# Designing a minibinder for an Actinoplanes Panacea domain protein

The target is an antitoxin SocA-like Panacea domain-containing protein from Actinoplanes.

Target sequence: MTTTANSVIKAIESRRPDQTGTRLNLLLFLCQGHFLAGTGAPLFAEPIYATPAGVHIDADPDEPAADMNNRQLGFVGYTLHRYADMTDADLLSLVQVSSAWQLAARAEDDPRIEWAWLTDWFRRPAERHGKPTAEETADFAARRKARTGG

Starting binder: SALERFRRNANEAVRDFEEAVARRLQQAIQEIKDVIEEYLEDLANGEDPEEAAKLAKHDLLDVYYDLFKDVNIYENDLETDIQILREQLRRAQ

Everything said here about structure and binding comes from computational predictions, not measurements.

## Binder helix 2 and target H81, R144 and R71

Step 1 makes two mutations in the binder's second helix, D to N at position 62 and D to N at position 66. D62 hydrogen-bonds to target H81, and D66 rests against target H129. The pair is a large predicted loss for binding. The variant has no reliable docked arrangement, so its contacts are unknown. Asparagine keeps roughly the shape of aspartate, which points to the missing charges or altered hydrogen bonding, though this step cannot say which position matters.

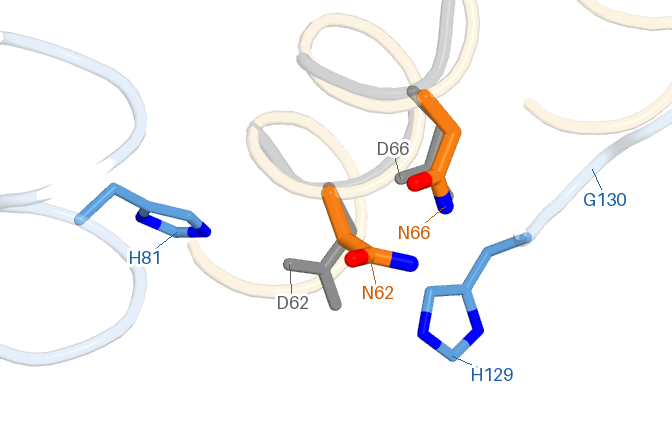
D to N at positions 62 and 66, overlaid on the earlier pose near target H81, H129 and G130, with old side chains gray, new ones orange and target residues blue. Dashes in these pictures mark polar contacts in a single prediction; the description keeps to bonds found in a majority of the models.

Step 2 returns to the starting design and tries M in place of D at position 77, where the aspartate lies against target R144 and forms a salt bridge with it. Predicted affinity declines, and the model cannot place the binder with confidence. Methionine could lie along an arginine but cannot pair with its charge, so the lost salt bridge is the likely cost.

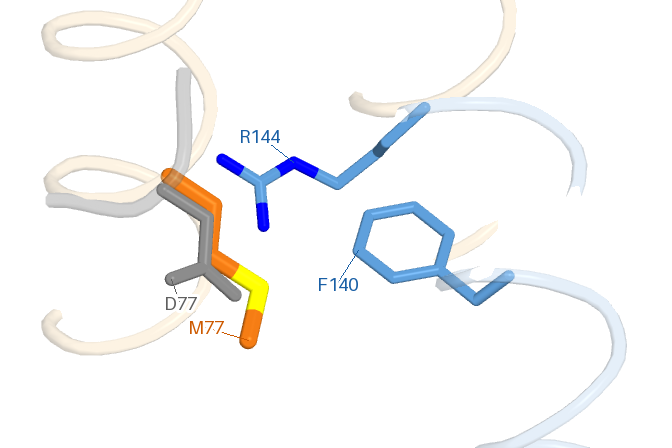
D to M at position 77, with target F140 and R144.

Step 3 is D to H at position 62, this time changing only the hydrogen-bond partner of target H81. Modeling suggests that the binder loses a great deal of affinity, again with no dependable pose. Neither asparagine nor histidine has aspartate's negative charge, so a small acidic acceptor seems to suit H81. Position 62 could therefore account for step 1 as well.

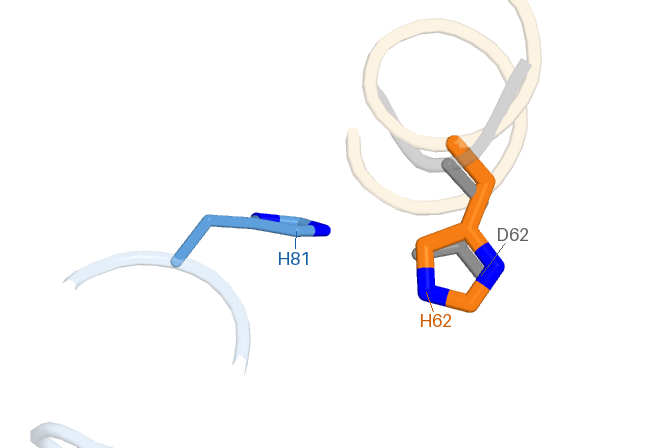
D to H at position 62, overlaid on the earlier pose beside target H81.

Step 4 changes L to E at position 61, another residue that leans on target H81. Predicted affinity turns out essentially unchanged, and the leucine stays. E61 only grazes H81, while the hydrogen bond to the backbone of target G130 passes from binder R24 to binder D70. The leucine's packing apparently contributes little.

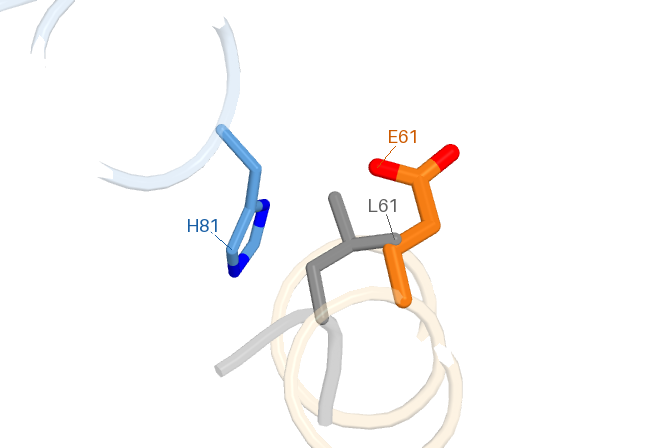
L to E at position 61, next to target H81.

Step 5 is E to R at position 75 of the binder, where the glutamate forms a salt bridge with target R71. In the model, the binder appears to bind far less tightly. No trustworthy complex emerges, but the chemistry offers a simple reading: an attractive charge pair is replaced by two arginines that would repel each other.

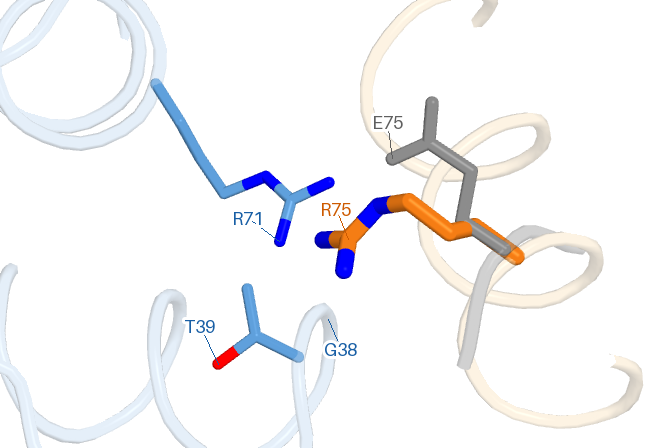
E to R at position 75, overlaid on the earlier pose with target G38, T39 and R71.

Step 6 combines L to F at position 61 with F to M at position 68. L61 touches target H81, and F68 sits against target R71, G74 and F75. Together the mutations are a major loss for predicted binding, leaving the binder's placement uncertain. A flat ring can fill the space above a helical glycine and meet a neighboring aromatic, which flexible methionine may do poorly. Crowding from F61 is also possible, and neither mutation is tested alone.

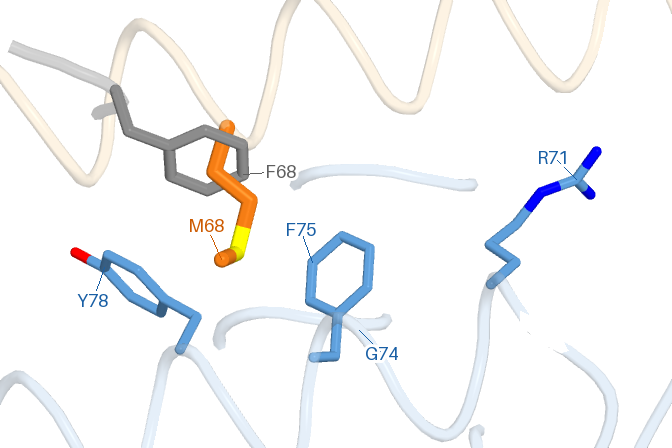
F to M at position 68, with target R71, G74, F75 and Y78.

Step 7 changes H to R at position 58, where the histidine packs against target H81. Predicted affinity improves, making this the best design so far, and R58 is carried forward. The contacts do not explain the gain. R58 hardly reaches H81, binder R24 loses its hydrogen bond to the target G130 backbone, and binder D81 stops packing against target R144.

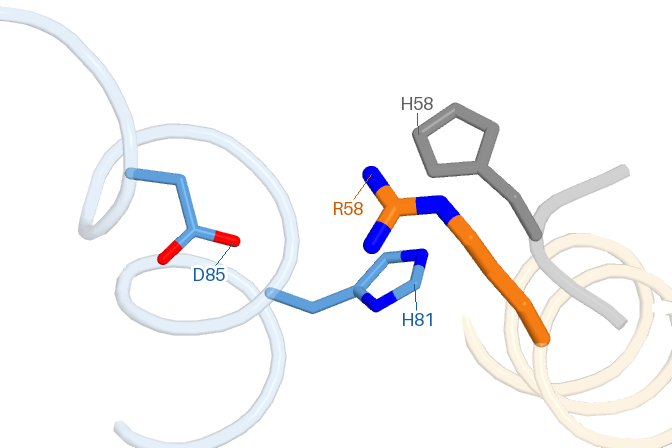
H to R at position 58, with target H81 and D85.

## Both binder helices and the target surface from Y78 to R147

Step 8 is E to K at position 79, a helix 2 residue with no consistent target contact. Modeling suggests that the binder retains its affinity, and the mutation is not kept. K79 makes no lasting contact either, which probably explains why a charge reversal is tolerated here. Elsewhere, binder E19 pairs with target R143 and binder R24 regains its bond to target G130, without evident benefit.

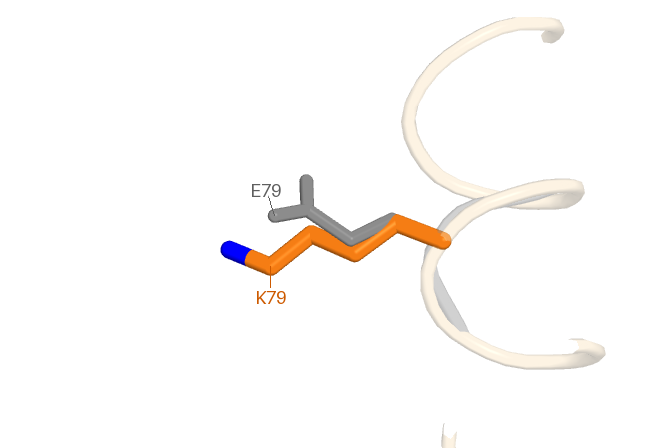
E to K at position 79, with no target residue near enough to show.

Step 9 pairs E to S at position 12 with D to R at position 66. E12, in the first helix, brushes target R143 and R147, while D66 packs against target H129 and, in this design, hydrogen-bonds to it. Computed affinity comes out about the same, so both mutations are dropped. S12 hydrogen-bonds to R147, and R66 keeps the packing on H129 without the hydrogen bond. The effects might cancel, but an acid at 66 looks dispensable, further implicating position 62 in step 1.

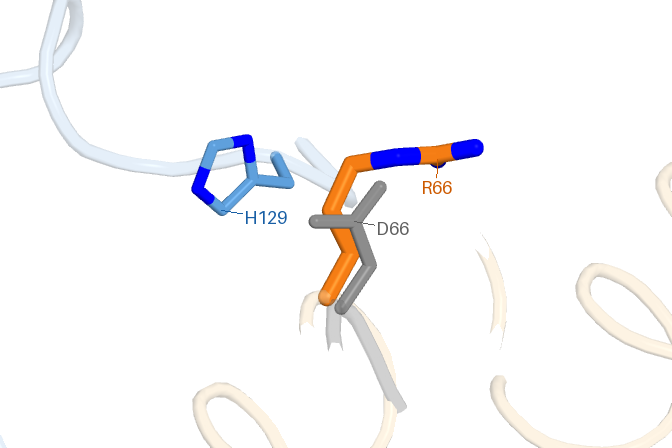
D to R at position 66, beside target H129.

Step 10 changes Y to E at position 65, where the tyrosine lies across target G77, Y78 and H81. With this mutation, the binder is expected to bind much less tightly, and no convincing pose is found. The tyrosine ring probably fills the shallow space left by G77 between the target's rings. Glutamate offers less surface and would put a charge into that snug patch.

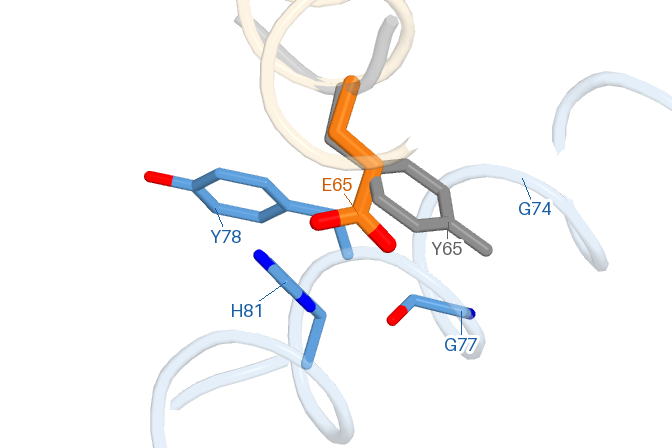
Y to E at position 65, overlaid on the earlier pose with target G74, G77, Y78 and H81.

Step 11 makes A to L at position 13 and D to R at position 70. A13 touches target R147, and D70 hydrogen-bonds to the backbone of target G130. The combination is predicted to be binding-neutral and is not carried forward. The binder shifts, leaving L13 without a regular partner and giving R70 a salt bridge to target E136. Meanwhile binder D66 comes off target H129, and two salt bridges disappear: binder K69 to target E127, and binder D81 to target R147. Gains and losses plausibly offset each other.

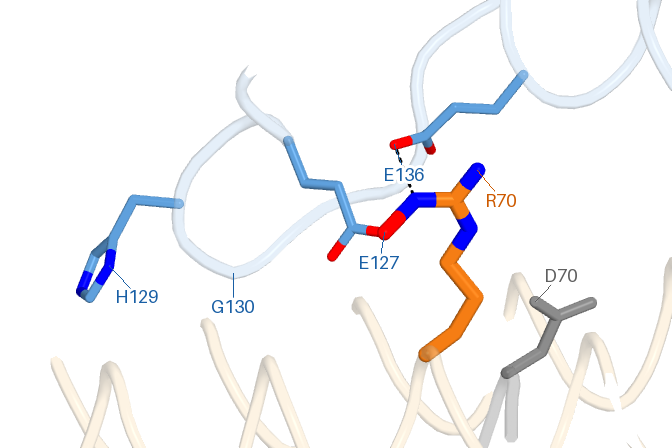
D to R at position 70, with target E127, H129, G130 and E136.

## Target R71 and the helix bearing F140, R144 and R147

Step 12 tries E to I at position 75, the binder's salt-bridge partner for target R71. Predicted affinity falls below that of the best design so far. I75 scarcely meets R71, and more distant contacts also go: binder N9 with target R147, binder D66 with target H129, and binder K69 with the target E127 backbone. Alongside step 5, this suggests that the negative charge itself is useful, since both a neutral and a positive replacement do worse.

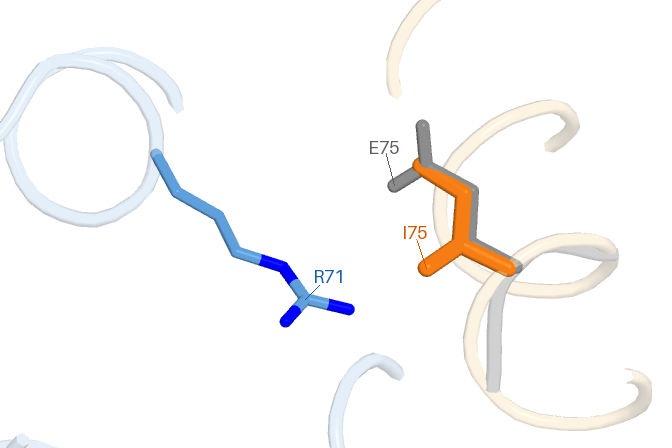
E to I at position 75 beside target R71, with the earlier binder overlaid on the new pose.

Step 13 combines A to R at position 20 with Q to R at position 88. A20 has no persistent contact in the best design so far, and Q88 hydrogen-bonds to the backbone of target T148. Modeling suggests that the binder gains affinity, and both mutations join R58 in the best design so far.

R20 lies against target F140, while R88 packs on T148 and hydrogen-bonds to the backbones of both R147 and T148. Binder E19 also picks up target F140 and R143, and binder E31 reaches target K131. Arginine can cover an aromatic face or donate to exposed carbonyls near a helix end, so either mutation could be responsible.

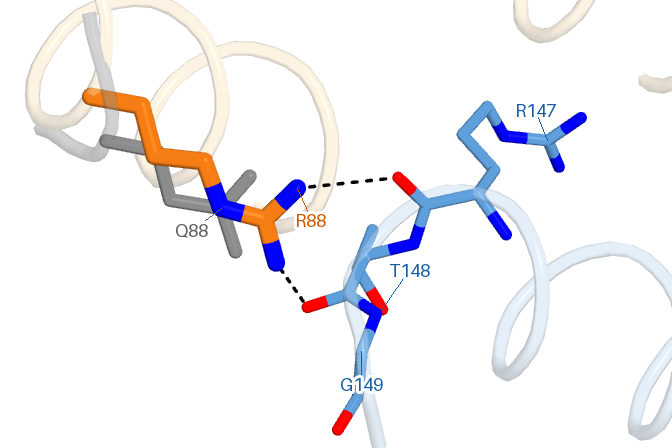
Q to R at position 88, with target R147, T148 and G149.

Step 14 makes E to I at position 12 and D to Q at position 77. E12 only skims target R147, whereas D77 packs and forms a salt bridge with target R144. Predicted affinity turns out lower. Neither new residue holds a target contact, and the binder moves. Its N9 and A13 leave target R147, which pairs with binder D42 instead, and binder D16 leaves target F140. The lost charge at 77 is the likelier cause given step 2, although I12 may contribute.

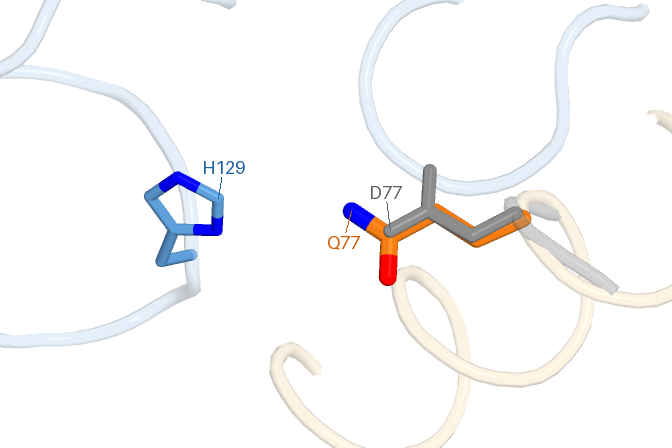
D to Q at position 77 with target H129, the earlier binder overlaid on the new pose.

## The target patch around H34, F75 and Y78

Step 15 is K to H at position 69. The lysine packs against and hydrogen-bonds to target Y78 and forms a salt bridge with target E127, while sitting near the positive charge of target R82. In the prediction, the binder appears to bind far more tightly, and this becomes the best design so far.

H69 hydrogen-bonds to target H34 and nestles against H34, F75, Y78 and R128. Around it, binder D70 gains a salt bridge to target R128, binder N72 packs on target G38, and binder D62 packs on target H81. A compact, largely neutral ring probably fits this aromatic pocket better than lysine and relieves the repulsion from R82, outweighing the lost salt bridge.

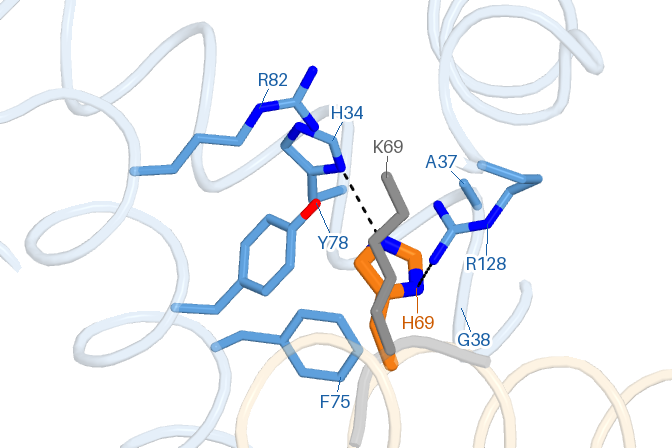
K to H at position 69, with target H34, A37, G38, F75, Y78, R82 and R128.

Step 16 changes N to Q at position 72, where the asparagine hydrogen-bonds to target R71 and packs against target G38 and F75. The mutation is a predicted loss for binding, so N72 stays. Q72 keeps the R71 and F75 contacts but gives up G38 to binder I73. Binder D62 no longer packs on target H81, and binder D77 loses a salt bridge with target R123. The amide is the same, so the extra length probably disturbs a close fit.

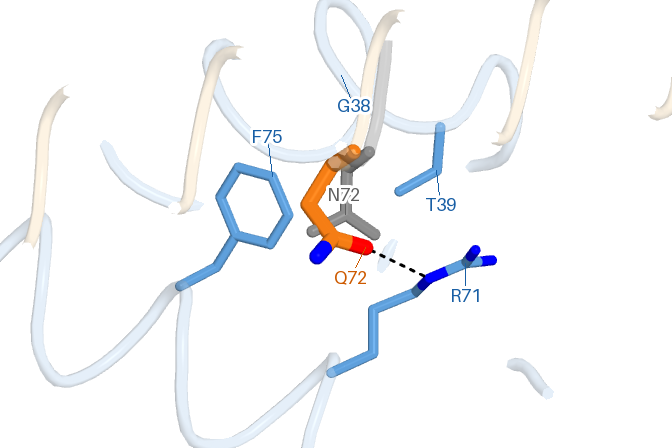
N to Q at position 72, with target G38, T39, R71 and F75.

## The interface as a whole

The best design overall comes from step 15 and carries R20, R58, H69 and R88. It is predicted to bind far better than the starting design, with a confidently modeled interface.

Final binder: SALERFRRNANEAVRDFEERVARRLQQAIQEIKDVIEEYLEDLANGEDPEEAAKLAKRDLLDVYYDLFHDVNIYENDLETDIQILRERLRRAQ

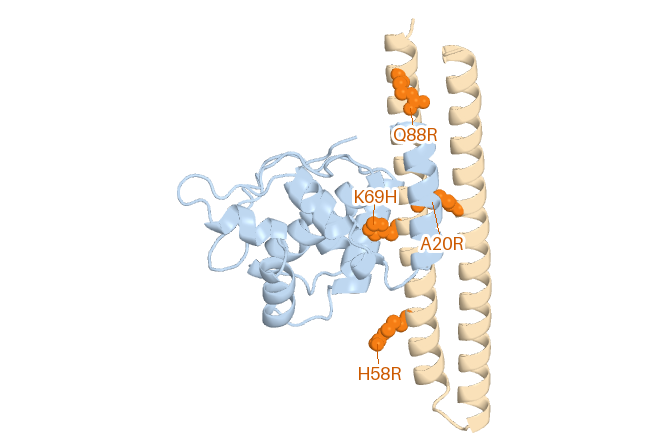
The final complex, with the target pale blue, the binder pale orange and side chains that differ from the start as orange spheres.

The predictions favor rings along binder helix 2 against the target's aromatic, glycine-bearing helix: tyrosine at 65, histidine at 69 and, less certainly, phenylalanine at 68. Next to them, position 72 prefers the shorter amide, asparagine.

They also favor acids at binder positions 62, 75 and 77, facing target H81, R71 and R144 respectively. Binder D16 and D81 add salt bridges to the target's cluster of R143, R144 and R147, though neither is tested by mutation. Arginines at 20 and 88 help as a pair, reaching target F140 and the backbone around T148, while arginine at 58 helps for no clear structural reason.

Binder position 79 tolerates a charge reversal and 61 accepts glutamate, while 12, 13, 66 and 70 tolerate certain paired mutations. On these predictions, avoid removing the acids at 62, 75 and 77, placing a positive charge opposite target R71 or R82, trading the ring at 65 for an acid, or lengthening the side chain at 72.